A glutamate juts from a helix of the target, ringed by tyrosine and serine hydroxyls from the starting nanobody. It belongs to a helix-turn-helix conjugative transposon-like domain-containing protein from Bacillaceae, at a site where acidic side chains surround a patch of leucines and isoleucines. Every structure and change in binding described here is a computer prediction, not an observation.

Target: MKEWRRLIEQAQEGHEASREKILEKLEPKINKSLRQTTYQNREDLKQELIIKTLTAIQEFDTRSVPGFWHFVQETAPPKAARQAGK

Starting nanobody: QVQLQESGGGLVQAGGSLRLSCAASGRTASILYMGWFRKAPGKEREFVAAIFLYLGSTYYADSVKGRFAFSRDNAKNTVYLQMNSLKPEDTAVYYCVAKLSFSGDTPDESNYNYWGQGTQVTVSS

Numbering runs sequentially along each chain, with no antibody scheme. That glutamate is the target's E20, facing the binder's CDR2 loop. CDR1 lies mostly by the target's E43, and CDR3 by its E27. Each trial alters the best design so far, initially the starting nanobody, and is judged against it.

What does F52L/L55Y/S101D do? In the binder's CDR2, F52 rests on the target's E20 and L23, and L55 on its R19 and L54. In CDR3, S101 hydrogen bonds to the target's E27.

Result: The variant scores far below the start, with no reliable bound arrangement. An aspartate beside E27 could be repelled, but the three changes cannot be judged separately.

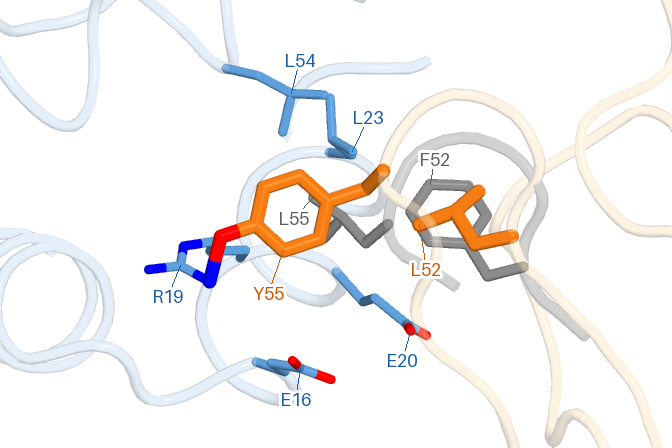
L55Y and F52L near the target's R19, E20, L23 and L54, with old side chains gray, new ones orange and target residues blue. In every panel, a dashed line is a polar contact in that particular model; only those that persist from model to model count as bonds in the text.

How does S57R fare in CDR2, where the binder's serine hydrogen bonds to the target's E16 and E20?

Result: It scores level with the start and is not kept. The arginine lies against the target's A17 and forms a salt bridge with E20, perhaps only repaying the serine's lost bonds.

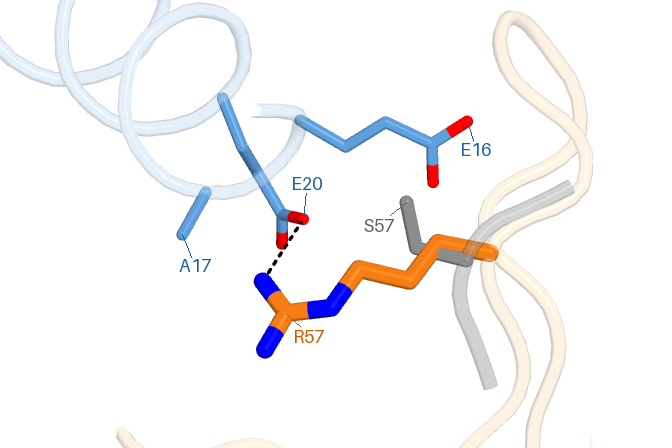
S57R with the target's E16, A17 and E20.

What comes of T106P, at a binder CDR3 position with no lasting hold on the target?

Result: The score is essentially unchanged, and threonine stays. Proline makes no steady contact either. The backbone hydrogen bonds from the binder's A29 and S30 to the target's E43 disappear, at no evident cost.

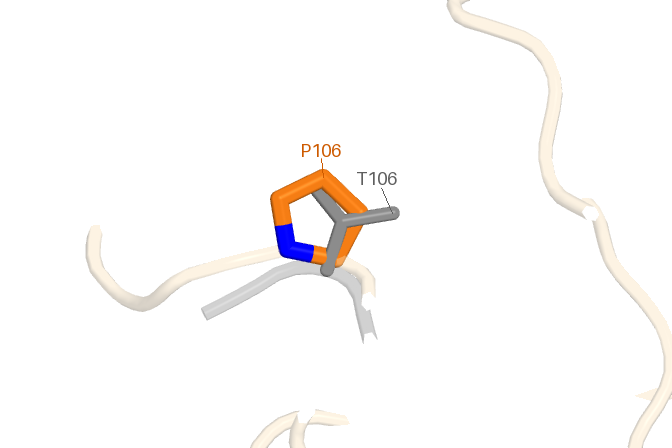
T106P, with no target residue close enough to draw.

What happens with L32F, where the binder's CDR1 leucine leans on the target's K46?

Result: This change scores far below the start, and no dependable complex emerges. The broader, stiffer ring may not fit the leucine's space.

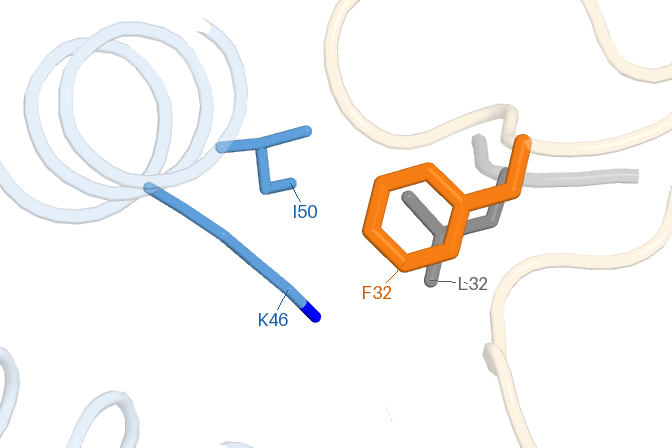
L32F beside the target's K46 and I50.

What does F52N do to the binder, whose CDR2 ring covers the target's E20 and L23?

Result: The variant scores about even with the start and is set aside. Asparagine only grazes E20, but the binder's L55 now reaches both E20 and L23, which may make up for the missing ring.

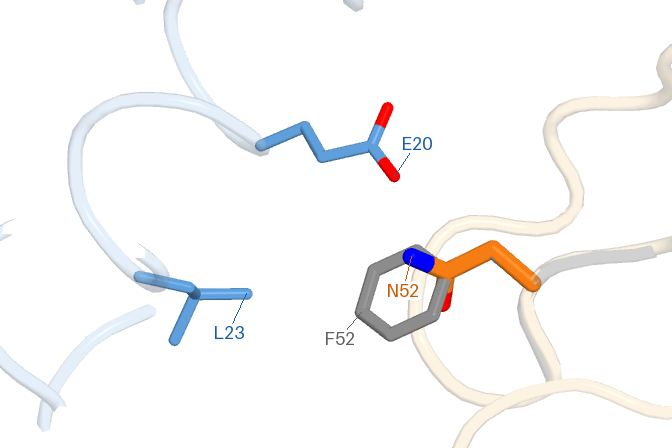
F52N facing the target's E20 and L23.

How does A29K play out in CDR1? The binder's alanine touches the target's E43 and holds it by a backbone hydrogen bond.

Result: A29K scores above the start and becomes the best design so far. The lysine runs along the target's E43, D44 and Q47 and forms a salt bridge with D44, although the binder's S30 loses its backbone bond to E43. A long, positive side chain plausibly suits this acidic stretch by reaching a charge that alanine cannot.

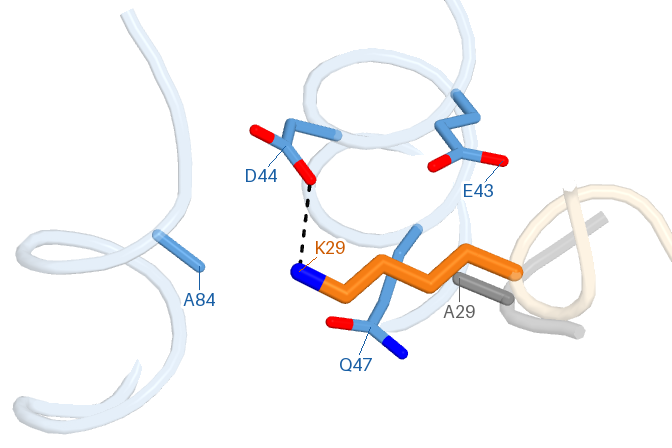
A29K among the target's E43, D44 and Q47.

With K29 in the binder, what does S57R do? The serine here hydrogen bonds to the target's E20.

Result: Again the score hardly moves, and the change is left out. Arginine meets the target's A17 and pairs with E20 as before, while the binder's Q1 gains a hydrogen bond to the target's Y39. Swapping one polar link to E20 for another seems an even trade.

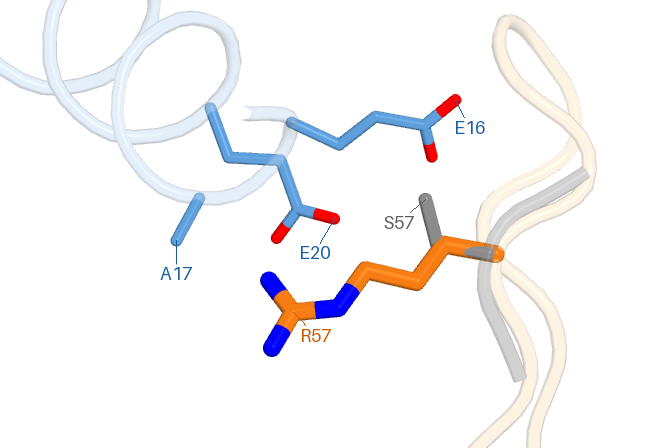
S57R near the target's E16, A17 and E20.

What follows from S30R in CDR1, where the binder's serine makes a backbone hydrogen bond to the target's K46?

Result: It scores below the best design so far. The arginine lies on the target's E43 without a salt bridge. The binder's K29 leaves E43 and its R27 lets go of the target's Y39, so the newcomer may be displacing its neighbours.

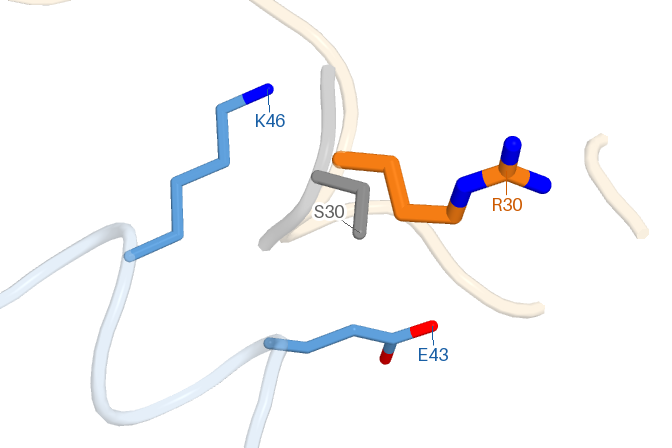
S30R with the target's E43 and K46.

What about K29Q/F52K/F102N, one change in each binder loop? K29 pairs with the target's D44, and F52 covers its E20 and L23. F102 nestles among the target's L23, E24, E27 and I50, with a backbone bond to E27.

Result: The trio scores far below the best design so far, and its placement on the target is uncertain. Removing a salt bridge and two rings may simply be too much at once.

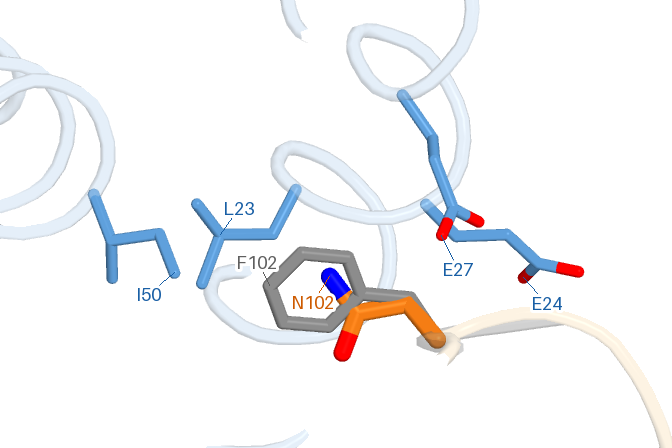
F102N overlaid on the earlier design's pose, with the target's L23, E24, E27 and I50.

Where does K29S lead, given that the binder's lysine spans the target's E43, D44 and Q47?

Result: Serine scores below lysine. It hydrogen bonds to E43, but the D44 salt bridge is gone, as are the links from the binder's R27 and S30 to the target's Y39 and K46. Reach and charge both appear to matter here.

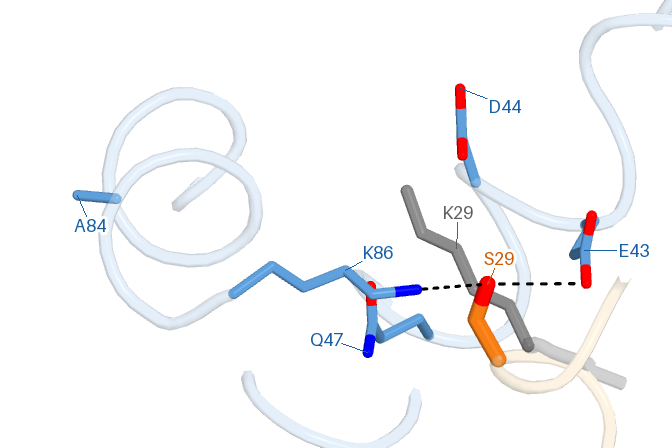
K29S near the target's E43, D44 and Q47.

How does K29S/F52S/F102W compare? These binder positions hold, respectively, the bridge to the target's D44, the ring over its E20 and L23, and the ring between its L23 and I50.

Result: The combination scores below the best design so far. S29 hydrogen bonds to the target's E43 and Q47, S52 has no steady partner, and W102 keeps the phenylalanine's contacts. The binder's L32 also parts from the target's K46. Since K29S loses ground alone, it may explain the drop, leaving the other two changes unresolved.

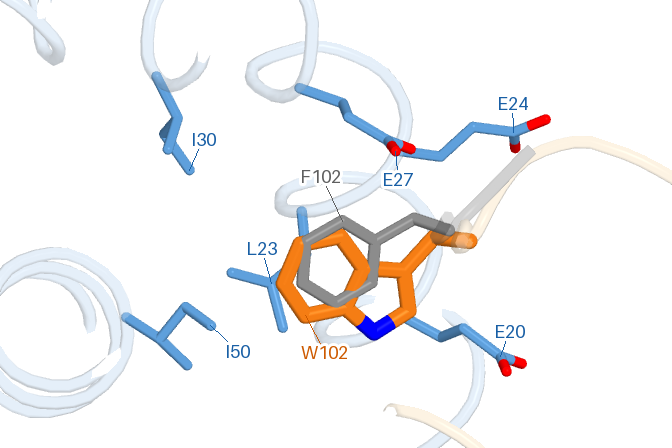
F102W amid the target's L23, E24, E27 and I50.

What is the effect of Y54M in CDR2, where the binder's tyrosine lies across the target's Q47, I50 and I51?

Result: Methionine scores below tyrosine. It keeps both isoleucines but misses Q47, and CDR1's contacts shift, with the binder's K29 no longer lying against the target's D44. A flexible chain may cover this surface less well than a flat ring.

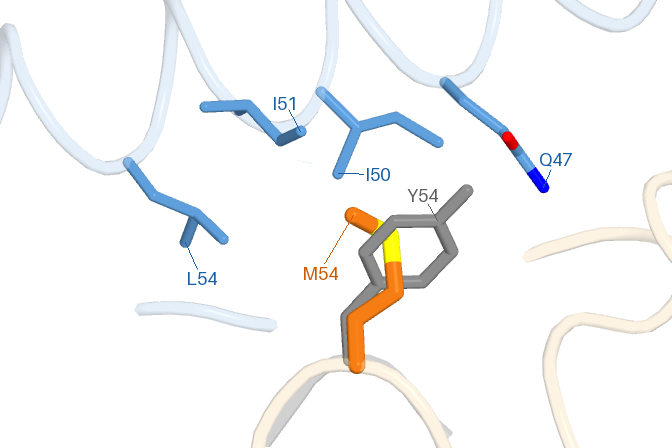
Y54M against the target's Q47, I50, I51 and L54.

And what of Y54N, at the same binder tyrosine over the target's Q47, I50 and I51?

Result: This too scores below the best design so far. Asparagine hydrogen bonds to Q47 and touches I50, but gives up I51. Together the two trials suggest that tyrosine serves this partly polar, partly greasy surface better than either kind of smaller side chain.

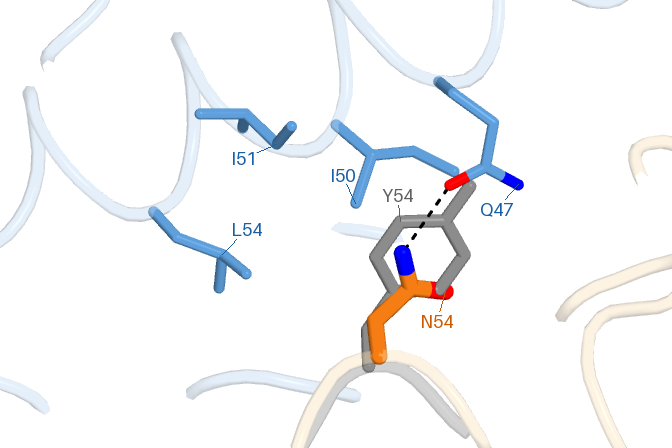
Y54N against the target's Q47, I50, I51 and L54.

What happens when S30R/F52N/S57R arrive together? The binder's S30 has a backbone bond to the target's K46, F52 rests on its E20 and L23, and S57 hydrogen bonds to E20.

Result: The set scores above the best design so far and replaces it, with K29 retained. R30 lies on the target's E43, N52 hydrogen bonds to E20, and R57 adds a salt bridge there. The binder's L55 spreads onto E20 and L23, and its Y54 gains a hydrogen bond to the target's Q47. None of these changes helped alone in earlier trials, so the gain may lie in their cooperation, perhaps through the polar network around E20.

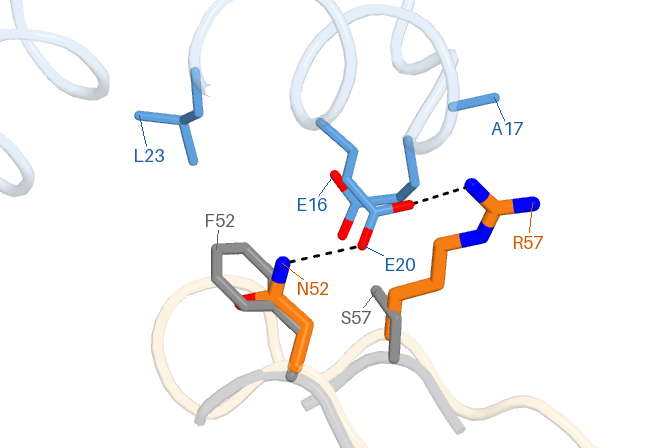
S57R and F52N with the target's E16, A17, E20 and L23.

What does F102W do by itself in CDR3, where the binder's phenylalanine sits among the target's L23, E24, E27 and I50?

Result: It scores far below the new best design so far. Tryptophan keeps the same partners and the backbone bond to E27, while the binder's Y54 and Y59 stop resting on the target's I51 and E20. The larger ring may nudge the nanobody out of place, though the contacts do not account for so large a fall.

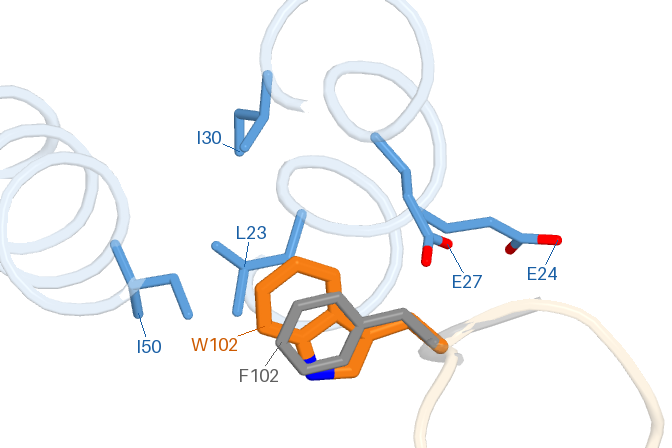
F102W beside the target's L23, E24, E27 and I50.

How does the binder respond to K29S/Y33N/F102Y? K29 bridges to the target's D44, Y33 touches and hydrogen bonds to its E20, and F102 sits between its L23 and I50.

Result: With no trustworthy docked position, the variant scores far below the best design so far. Contacts in three parts of the site are altered together, so no single change can be blamed.

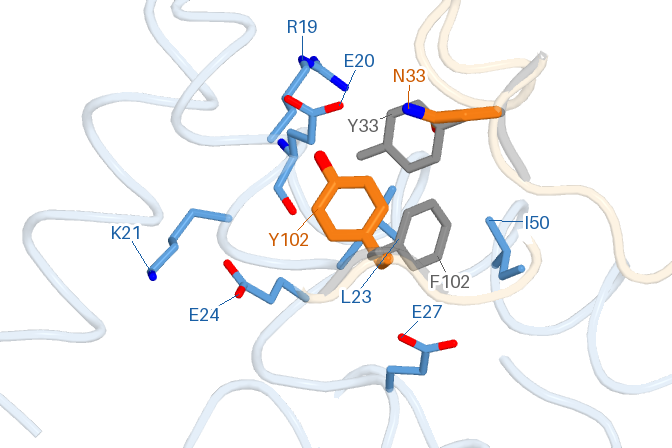
F102Y and Y33N overlaid on the earlier design's pose, near the target's E20, L23, E27 and I50.

What does L55A bring to CDR2, where the binder's leucine touches the target's R19, E20, L23 and L54?

Result: Alanine scores above leucine and is carried forward. It gives up L23 and L54, stays against R19 and E20, and gains a backbone hydrogen bond to R19. The binder's R57 now lies against E20, its R30 forms a salt bridge with the target's E43, and its K29 reaches the target's Q47. Less bulk may let the loops settle into better polar contacts.

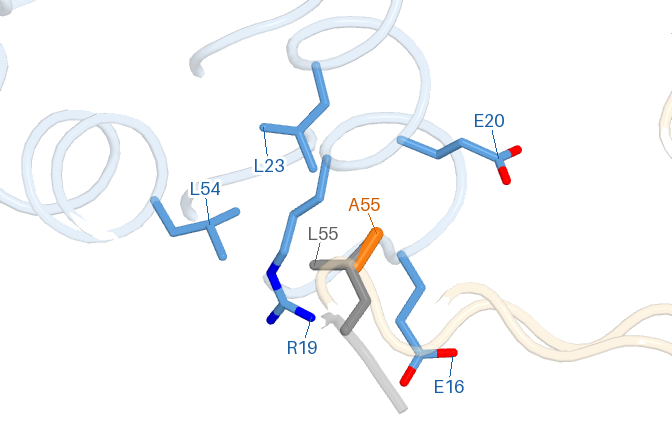
L55A with the target's R19, E20, L23 and L54.

What is the outcome of K29N/Y59N/L100A? The binder's K29 pairs with the target's D44 and touches its Q47, Y59 hydrogen bonds to its E20, and L100 only brushes its E27 and K46.

Result: These changes score below the best design so far. N29 hydrogen bonds to D44 and Q47, N59 loses hold of the target, and A100 stays marginal. The lost salt bridge and the lost bond to E20 are both plausible causes.

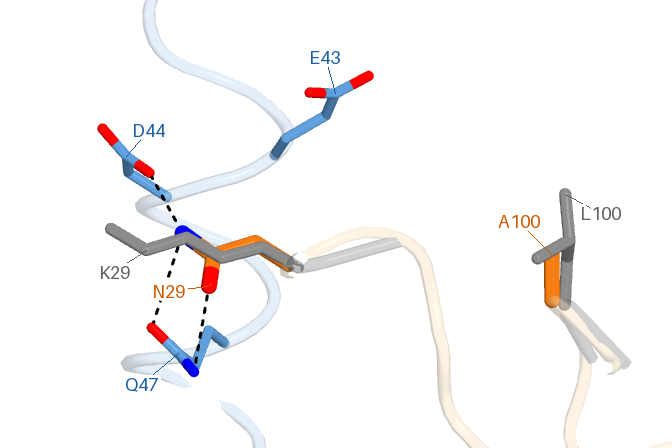
K29N and L100A, with the target's E43, D44 and Q47.

How does N52V fare, where the binder's asparagine hydrogen bonds to the target's E20?

Result: The valine variant scores below the best design so far. It touches E20 but cannot hydrogen bond through its side chain, and the binder's R57 no longer lies against that glutamate. With R57 and A55 nearby, a polar residue seems the better fit.

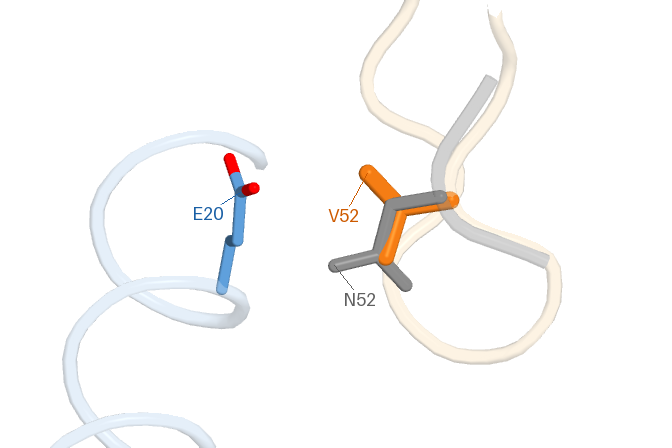
N52V next to the target's E20.

The best design overall carries A29K/S30R/F52N/L55A/S57R. It scores far above the start, and its interface is predicted with confidence.

Final nanobody: QVQLQESGGGLVQAGGSLRLSCAASGRTKRILYMGWFRKAPGKEREFVAAINLYAGRTYYADSVKGRFAFSRDNAKNTVYLQMNSLKPEDTAVYYCVAKLSFSGDTPDESNYNYWGQGTQVTVSS

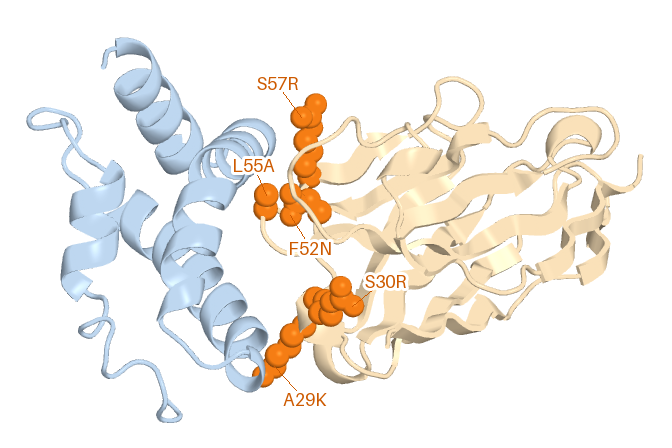
The final complex, with the target pale blue, the binder pale orange and side chains that differ from the start as orange spheres.

What, then, does this target want from a binder? The predictions favor surrounding its E20 with hydrogen bond donors and positive charge, supplied by the binder's Y33, N52, R57 and Y59, with a small residue at 55 whose backbone reaches the target's R19. They favor long, positive side chains in CDR1: K29 for the target's D44, and R27 and R30 for its E43, although R30 appears in a gain only alongside N52 and R57. The binder's Y54 covers the target's Q47 and I50, its F102 sits between the target's L23 and I50, and its S101 hydrogen bonds to the target's E27.

The predictions argue against more bulk at binder positions 32 and 102, smaller replacements for Y54, a short neutral residue at 29, and valine at 52 once the polar network is in place. They also show that a new salt bridge need not raise the score, and that changes of no benefit alone can help together.